Binding the loop surface of a DUF192 protein

The surface covered by the binder was made mostly of loops, where aromatic rings and prolines lay beside exposed backbone groups, with a helix at one edge. It belonged to a DUF192 domain-containing protein from an Acidobacteriota bacterium. All structures and binding effects described here were predicted, not measured.

Target sequence: MLRVGFALALLVACSGPSPAEQAAGSSGAVVFPDDTRVRVEIADTAATRERGLMFRESMAENEGMIFVFDASGFYPFWMKDTLIPLDMLWVDAGGRVVSIANSVPPCRADPCPTYSPEADALYVVEVVSGFAKTHGVEVGDALTLVGLP

Starting 92-residue minibinder: QGNVKFSAEEIEIFRELVAKVDNGEEVKFTPKQRAAIVKLAKDAYSGMGQASQIDFESMSNEELEEFFKVNAEFFKKVMKREIAKFEKEQAQ

Predicted structure:
Amino acid sequence: MLRVGFALALLVACSGPSPAEQAAGSSGAVVFPDDTRVRVEIADTAATRERGLMFRESMAENEGMIFVFDASGFYPFWMKDTLIPLDMLWVDAGGRVVSIANSVPPCRADPCPTYSPEADALYVVEVVSGFAKTHGVEVGDALTLVGLP
Amino acid sequence: QGNVKFSAEEIEIFRELVAKVDNGEEVKFTPKQRAAIVKLAKDAYSGMGQASQIDFESMSNEELEEFFKVNAEFFKKVMKREIAKFEKEQAQ
């Protein structure tokens, strides 16, 4: 007589990964001078850089994105289809902050404003709006970039 | 990006437009000013993902003037960078 055993279904409550966990496939970290660690998604292709943080409805204070370019250059940014306000940090090849755009607002309608650095950069770090002020991030600060390709 | 060279005439156009932006003057493009700004914008927006797909050449003058107005400080910065490059080359 075959007994229908209750297989213990491990109901793994898929609460869904946090935004940082959702980025874990291509992720690294940025460590700020106050030792704050931010987990970053890595945007290092034309497609991932174009997408950026578009359509994200939330982001935690310890989360962000690092845009990685092939060469140091003048890289303007905008907020087209970005739904949350951000701080933008332009970072040179040595890991130093060369420019900051604070509290950049969302943009949902063309034309969108363009934000540009004061100097050439190799990276751009996007974090939640107000982060730079809260953590005392200034131009000239050295960031530690972890896990970049 | 930054690999495009501009003529002395285009640099003079940029000097004129920078002055208008600094003075808060409304900008209406002449054909030569439009051509210079389209060339500049294509170079400056190259590599910006979706922004690199902007077809500046197909914009009406009114559309391009509105884009320039919204981005006046950005265009001023880019024009000043090109003016400085040109002047440095002339000094050598």

The first trial combined K20A in the binder's first helix with G49A, Q53K and E57D in the loop after its second. Only Gly49 had reached the target, grazing Glu50. Predicted binding was stronger, and this design became the current lead. Ala49 still only grazed Glu50 and the others made no steady contact, leaving the gain unexplained.

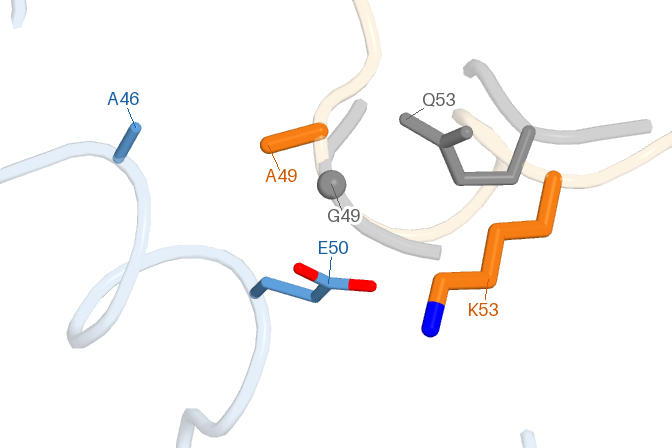
G49A and Q53K near target Ala46 and Glu50, with old side chains gray, new ones orange and target residues blue. Dashes in these pictures mark polar contacts in a single prediction; only those that persist from model to model count as bonds in the text.

Next came G47T, at a loop glycine that brushed target Tyr75, and F68Y, at a third-helix position without steady contact. The pair was predicted to be helpful and was carried forward. Thr47 packed against Tyr75 and hydrogen-bonded to the backbone of target Phe74, while Tyr68 stayed uninvolved. Binder Gln50 also gained a hydrogen bond to target Trp78, and Lys53 a salt bridge to target Glu50. Threonine may have steadied the loop, though it was not tested alone.

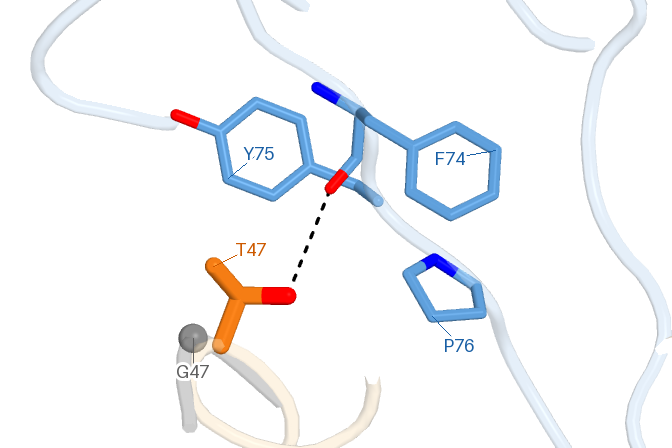
G47T with target Phe74, Tyr75 and Pro76.

The third trial made A44V, Y45F and K53Y. In the second helix, Ala44 had grazed target Pro76 and Tyr45 had hydrogen-bonded to Thr114; Lys53 had paired with Glu50. Predicted binding was much weaker. Val44 made only glancing contacts, Phe45 packed without the hydrogen bond, and Tyr53 traded the salt bridge for packing on Trp78. Thr47 and Gln50 lost their hydrogen bonds too, suggesting that added packing could not replace polar pairing.

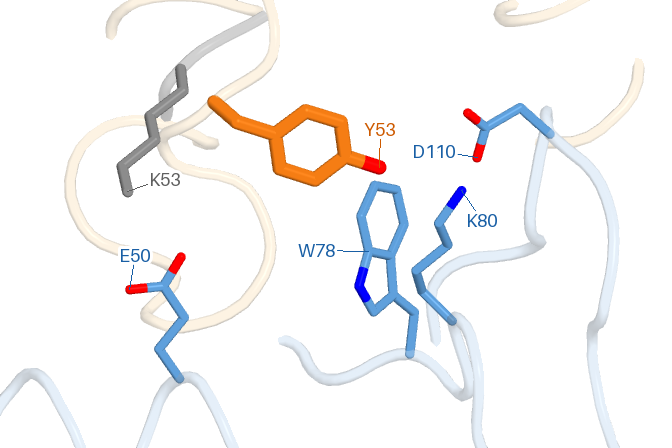
K53Y with target Glu50, Trp78, Lys80 and Asp110.

Q1K, Y45E and F74L replaced the terminal glutamine resting on target Phe74, the tyrosine bonded to Thr114, and the binder's own Phe74, which lay against target Phe74, Pro76, Thr114 and Ser116. The set was predicted to be very harmful, with no reliable binding arrangement. Losing both aromatic side chains was a plausible cause.

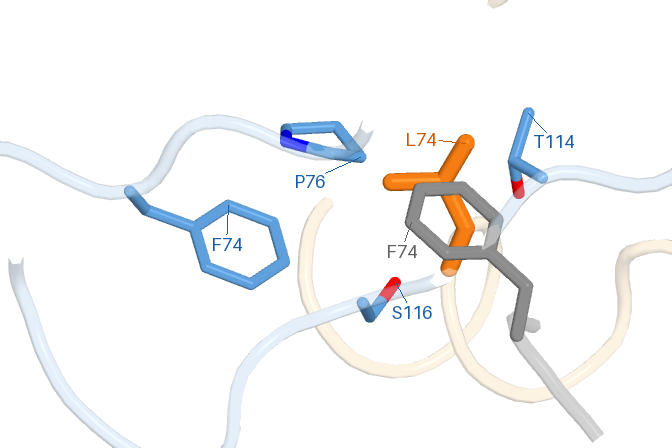
F74L with target Phe74, Pro76, Thr114 and Ser116.

Another trial joined Q1E to V70A and N71H in the third helix. Gln1 had touched target Phe74, and Val70 had covered Pro111 and Pro113. Asn71 had packed on Pro113 and hydrogen-bonded to Thr114 and the backbone of Cys112 and Thr114. Predicted binding was far weaker, and the binder could not be placed with confidence. Histidine probably could not reproduce the amide's bonding geometry, and alanine offered less nonpolar surface.

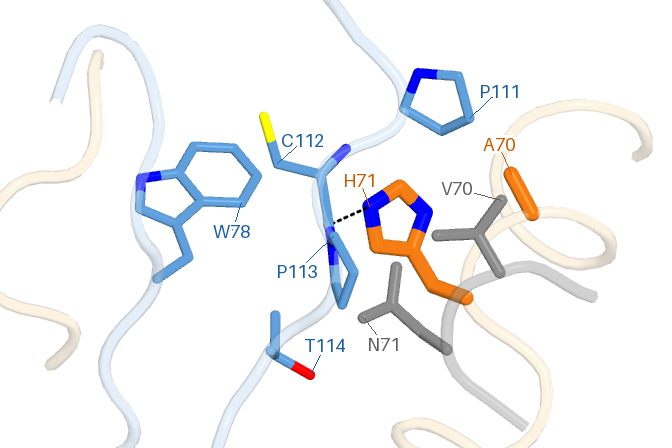
N71H and V70A with target Trp78 and Pro111 through Thr114.

F67Y altered a ring resting on target Pro111, while N71S shortened the backbone-binding asparagine. Together they were predicted to be harmful. Tyr67 kept its packing, and Ser71 bonded to the Thr114 backbone but lost Cys112 and Pro113. Serine was apparently too short to span this loop.

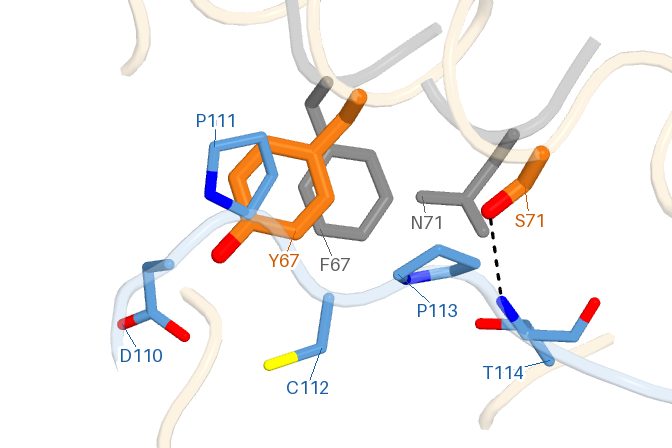
N71S and F67Y with target Asp110 through Thr114.

The seventh trial comprised Y45V, A51M, E66D and F74H. Tyr45 had engaged target Thr114, Ala51 Trp78, Glu66 Pro111, and binder Phe74 the patch around Pro76. Predicted binding became much weaker. Met51 still touched Trp78, but Val45 lost contact and Asp66 scarcely reached Pro111. His74 gained a hydrogen bond to Ser116 yet left target Phe74, so reduced nonpolar coverage may have outweighed that bond.

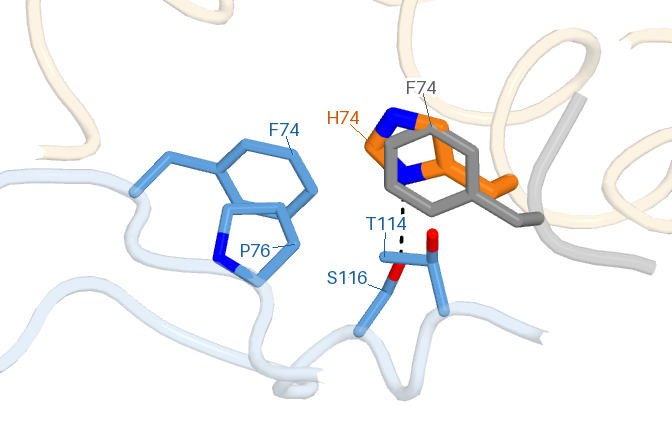
F74H with target Phe74, Pro76, Thr114 and Ser116.

V70T, N71G, F74Y and R81K all lay in the third helix, where Val70 and Asn71 met the target's Pro111–Thr114 loop and Phe74 and Arg81 met target Phe74. The combination was predicted to be severely harmful, and no dependable complex emerged. Glycine removed the amide and can destabilize helices, although any of these substitutions might have contributed.

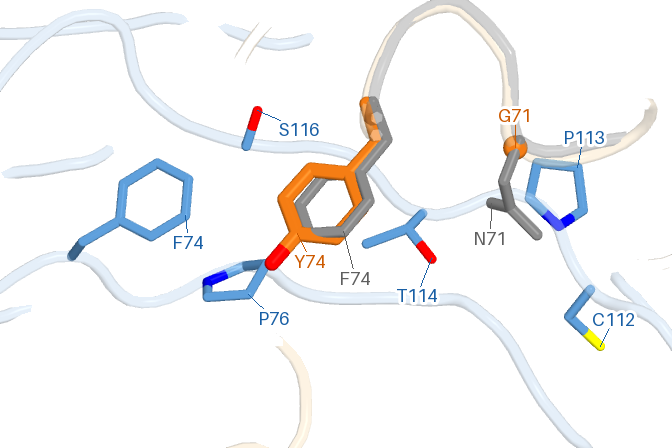
F74Y and N71G, overlaid on the earlier pose, with target Phe74, Pro76, Cys112, Pro113, Thr114 and Ser116.

E66Q neutralized the residue beside target Pro111, and N71V replaced the amide bonded to Cys112 and Thr114. Predicted binding was far weaker, with the binder's position uncertain. Valine's side chain cannot hydrogen-bond, making it the likelier cause.

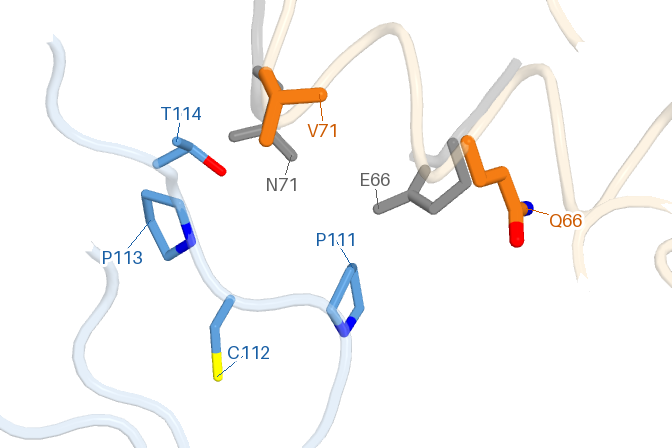
N71V and E66Q with target Pro111 through Thr114.

The tenth trial paired F67H with V70L; both old residues had packed on target Pro111, and Val70 on Pro113 as well. This was predicted to be very harmful. Leu70 retained both prolines, but His67 made no steady contact, and binder Glu66 also left Pro111. The smaller, more polar ring probably suited proline less well.

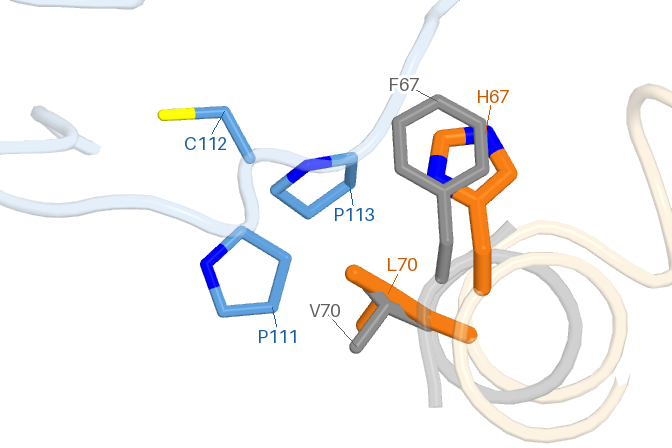
V70L and F67H with target Pro111, Cys112 and Pro113.

F67I, N71R and F74I changed the binder's contacts with target Pro111, the Cys112–Thr114 backbone and the Pro76 patch, respectively. Much weaker binding was predicted, without a trustworthy orientation. Branched isoleucines lack flat faces, and arginine may have been too long for the asparagine's place.

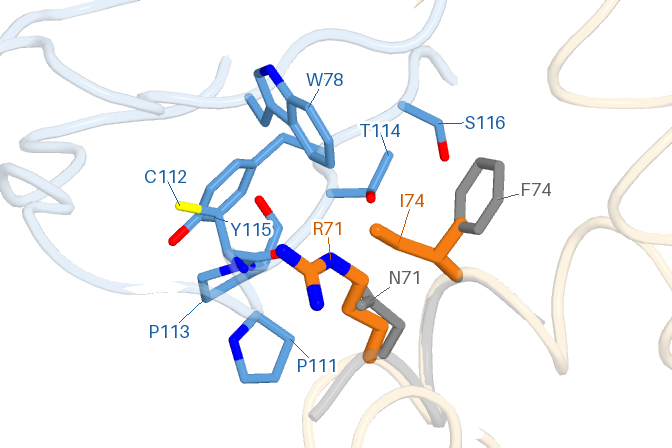
F74I and N71R, overlaid on the earlier pose, with target Trp78 and Pro111 through Ser116.

A49R, K77L and V78A followed. Ala49 had packed on target Glu50, and Val78 on target Phe74. Lys77 had touched that ring too, hydrogen-bonded to Ser116 and the Pro117 backbone, and paired with Glu118. The substitutions were predicted to be strongly harmful. Binder Arg49 gained hydrogen bonds to Trp78 and Thr82 and a salt bridge to Glu126, but binder Gln50 left Trp78. Leu77 kept only its packing, and Ala78 lost contact. These losses apparently outweighed the arginine's gains.

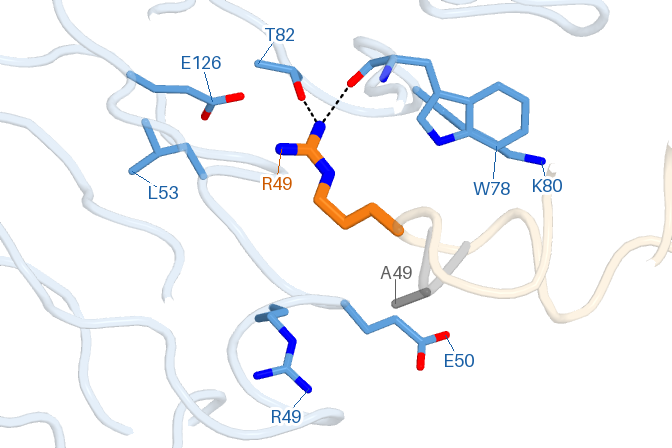
A49R, with the old binder overlaid on the new pose, among target Arg49, Glu50, Trp78, Thr82 and Glu126.

Q1M, A51H and E66K replaced residues that packed on target Phe74, Trp78 and Pro111, respectively. Binding was predicted to be stronger, and the variant became the current lead. Met1 only skimmed Phe74, His51 had no steady partner, and Lys66 kept the proline contact. Nearby, binder Ser52 gained a hydrogen bond to target Glu50, Lys53 packed against it, and Ala49 shifted to target Arg49. A resettled loop may have helped, but no single substitution could be credited.

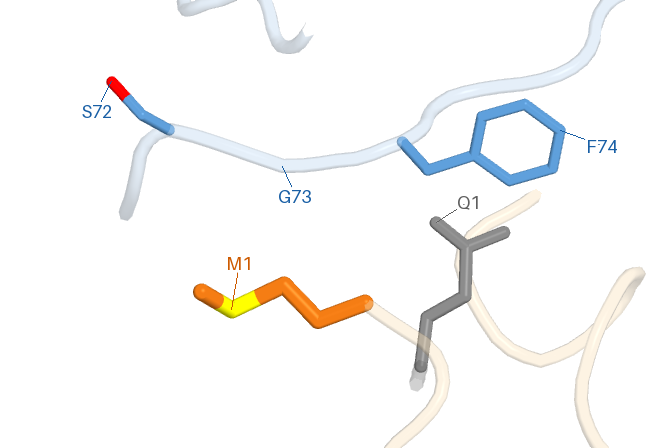
Q1M, with the old binder overlaid on the new pose, beside target Ser72, Gly73 and Phe74.

M48Y, V70L and N71H altered the loop methionine lying across target Pro76, Phe77 and Trp78, and the helical pair facing Pro111–Thr114. Predicted binding was much weaker, and no convincing placement was found. Disrupted backbone bonding at position 71 was again plausible, as was crowding by the larger side chains.

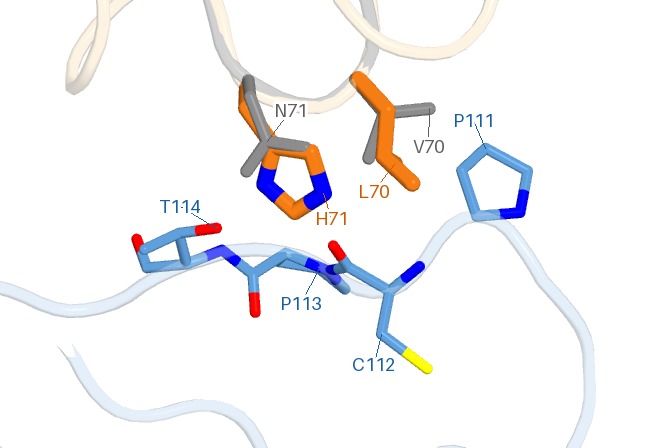
N71H and V70L, overlaid on the earlier pose, with target Pro111 through Thr114.

I54T, K66G and F67K changed a loop isoleucine on target Trp78, a lysine on Pro111, and a phenylalanine touching both. They were predicted to do great harm. None of the new residues held a steady contact, and Gln50 and Ser52 lost hydrogen bonds, probably because the nonpolar support around Trp78 had gone.

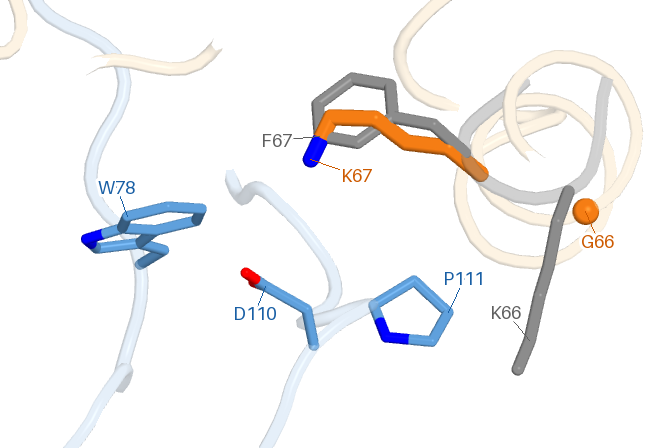
F67K and K66G with target Trp78, Asp110 and Pro111.

The best design came from the thirteenth trial and carried Q1M, K20A, G47T, G49A, A51H, Q53K, E57D, E66K and F68Y. Its interface was confidently modelled, and its predicted binding was far stronger than at the start.

Final sequence: MGNVKFSAEEIEIFRELVAAVDNGEEVKFTPKQRAAIVKLAKDAYSTMAQHSKIDFDSMSNEELEKFYKVNAEFFKKVMKREIAKFEKEQAQ

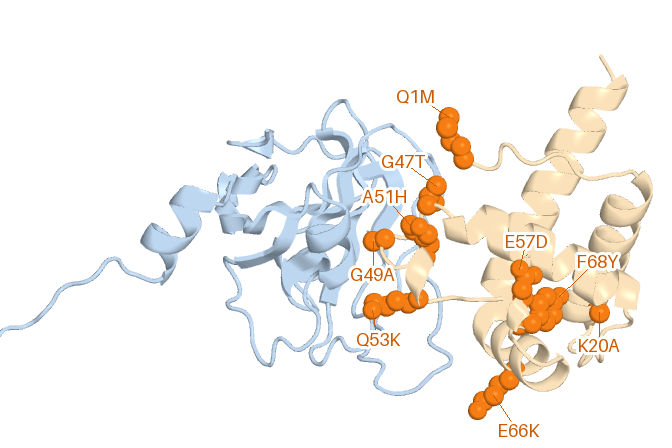
The final complex, with the target pale blue, the binder pale orange and substituted side chains as orange spheres.

Although substitutions were always tested in groups, the predictions favored a consistent pattern. The binder's third helix offered a compact amide, Asn71, to the target's Cys112–Thr114 backbone, flanked by nonpolar Phe67, Val70, Phe74 and Val78 against the target's prolines and aromatic rings. Binder Tyr45 supplied a hydroxyl to Thr114, and Lys77 a positive charge to Glu118. In the binder's loop, Met48 and Ile54 covered target Trp78, while polar Thr47, Gln50, Ser52 and Lys53 engaged the Phe74 backbone, Trp78 and Glu50. Positions 1, 51 and 66 tolerated some change. The predictions disfavored replacing Asn71 or Tyr45, making the nonpolar contacts smaller or more polar, and gaining new contacts at the expense of established hydrogen bonds.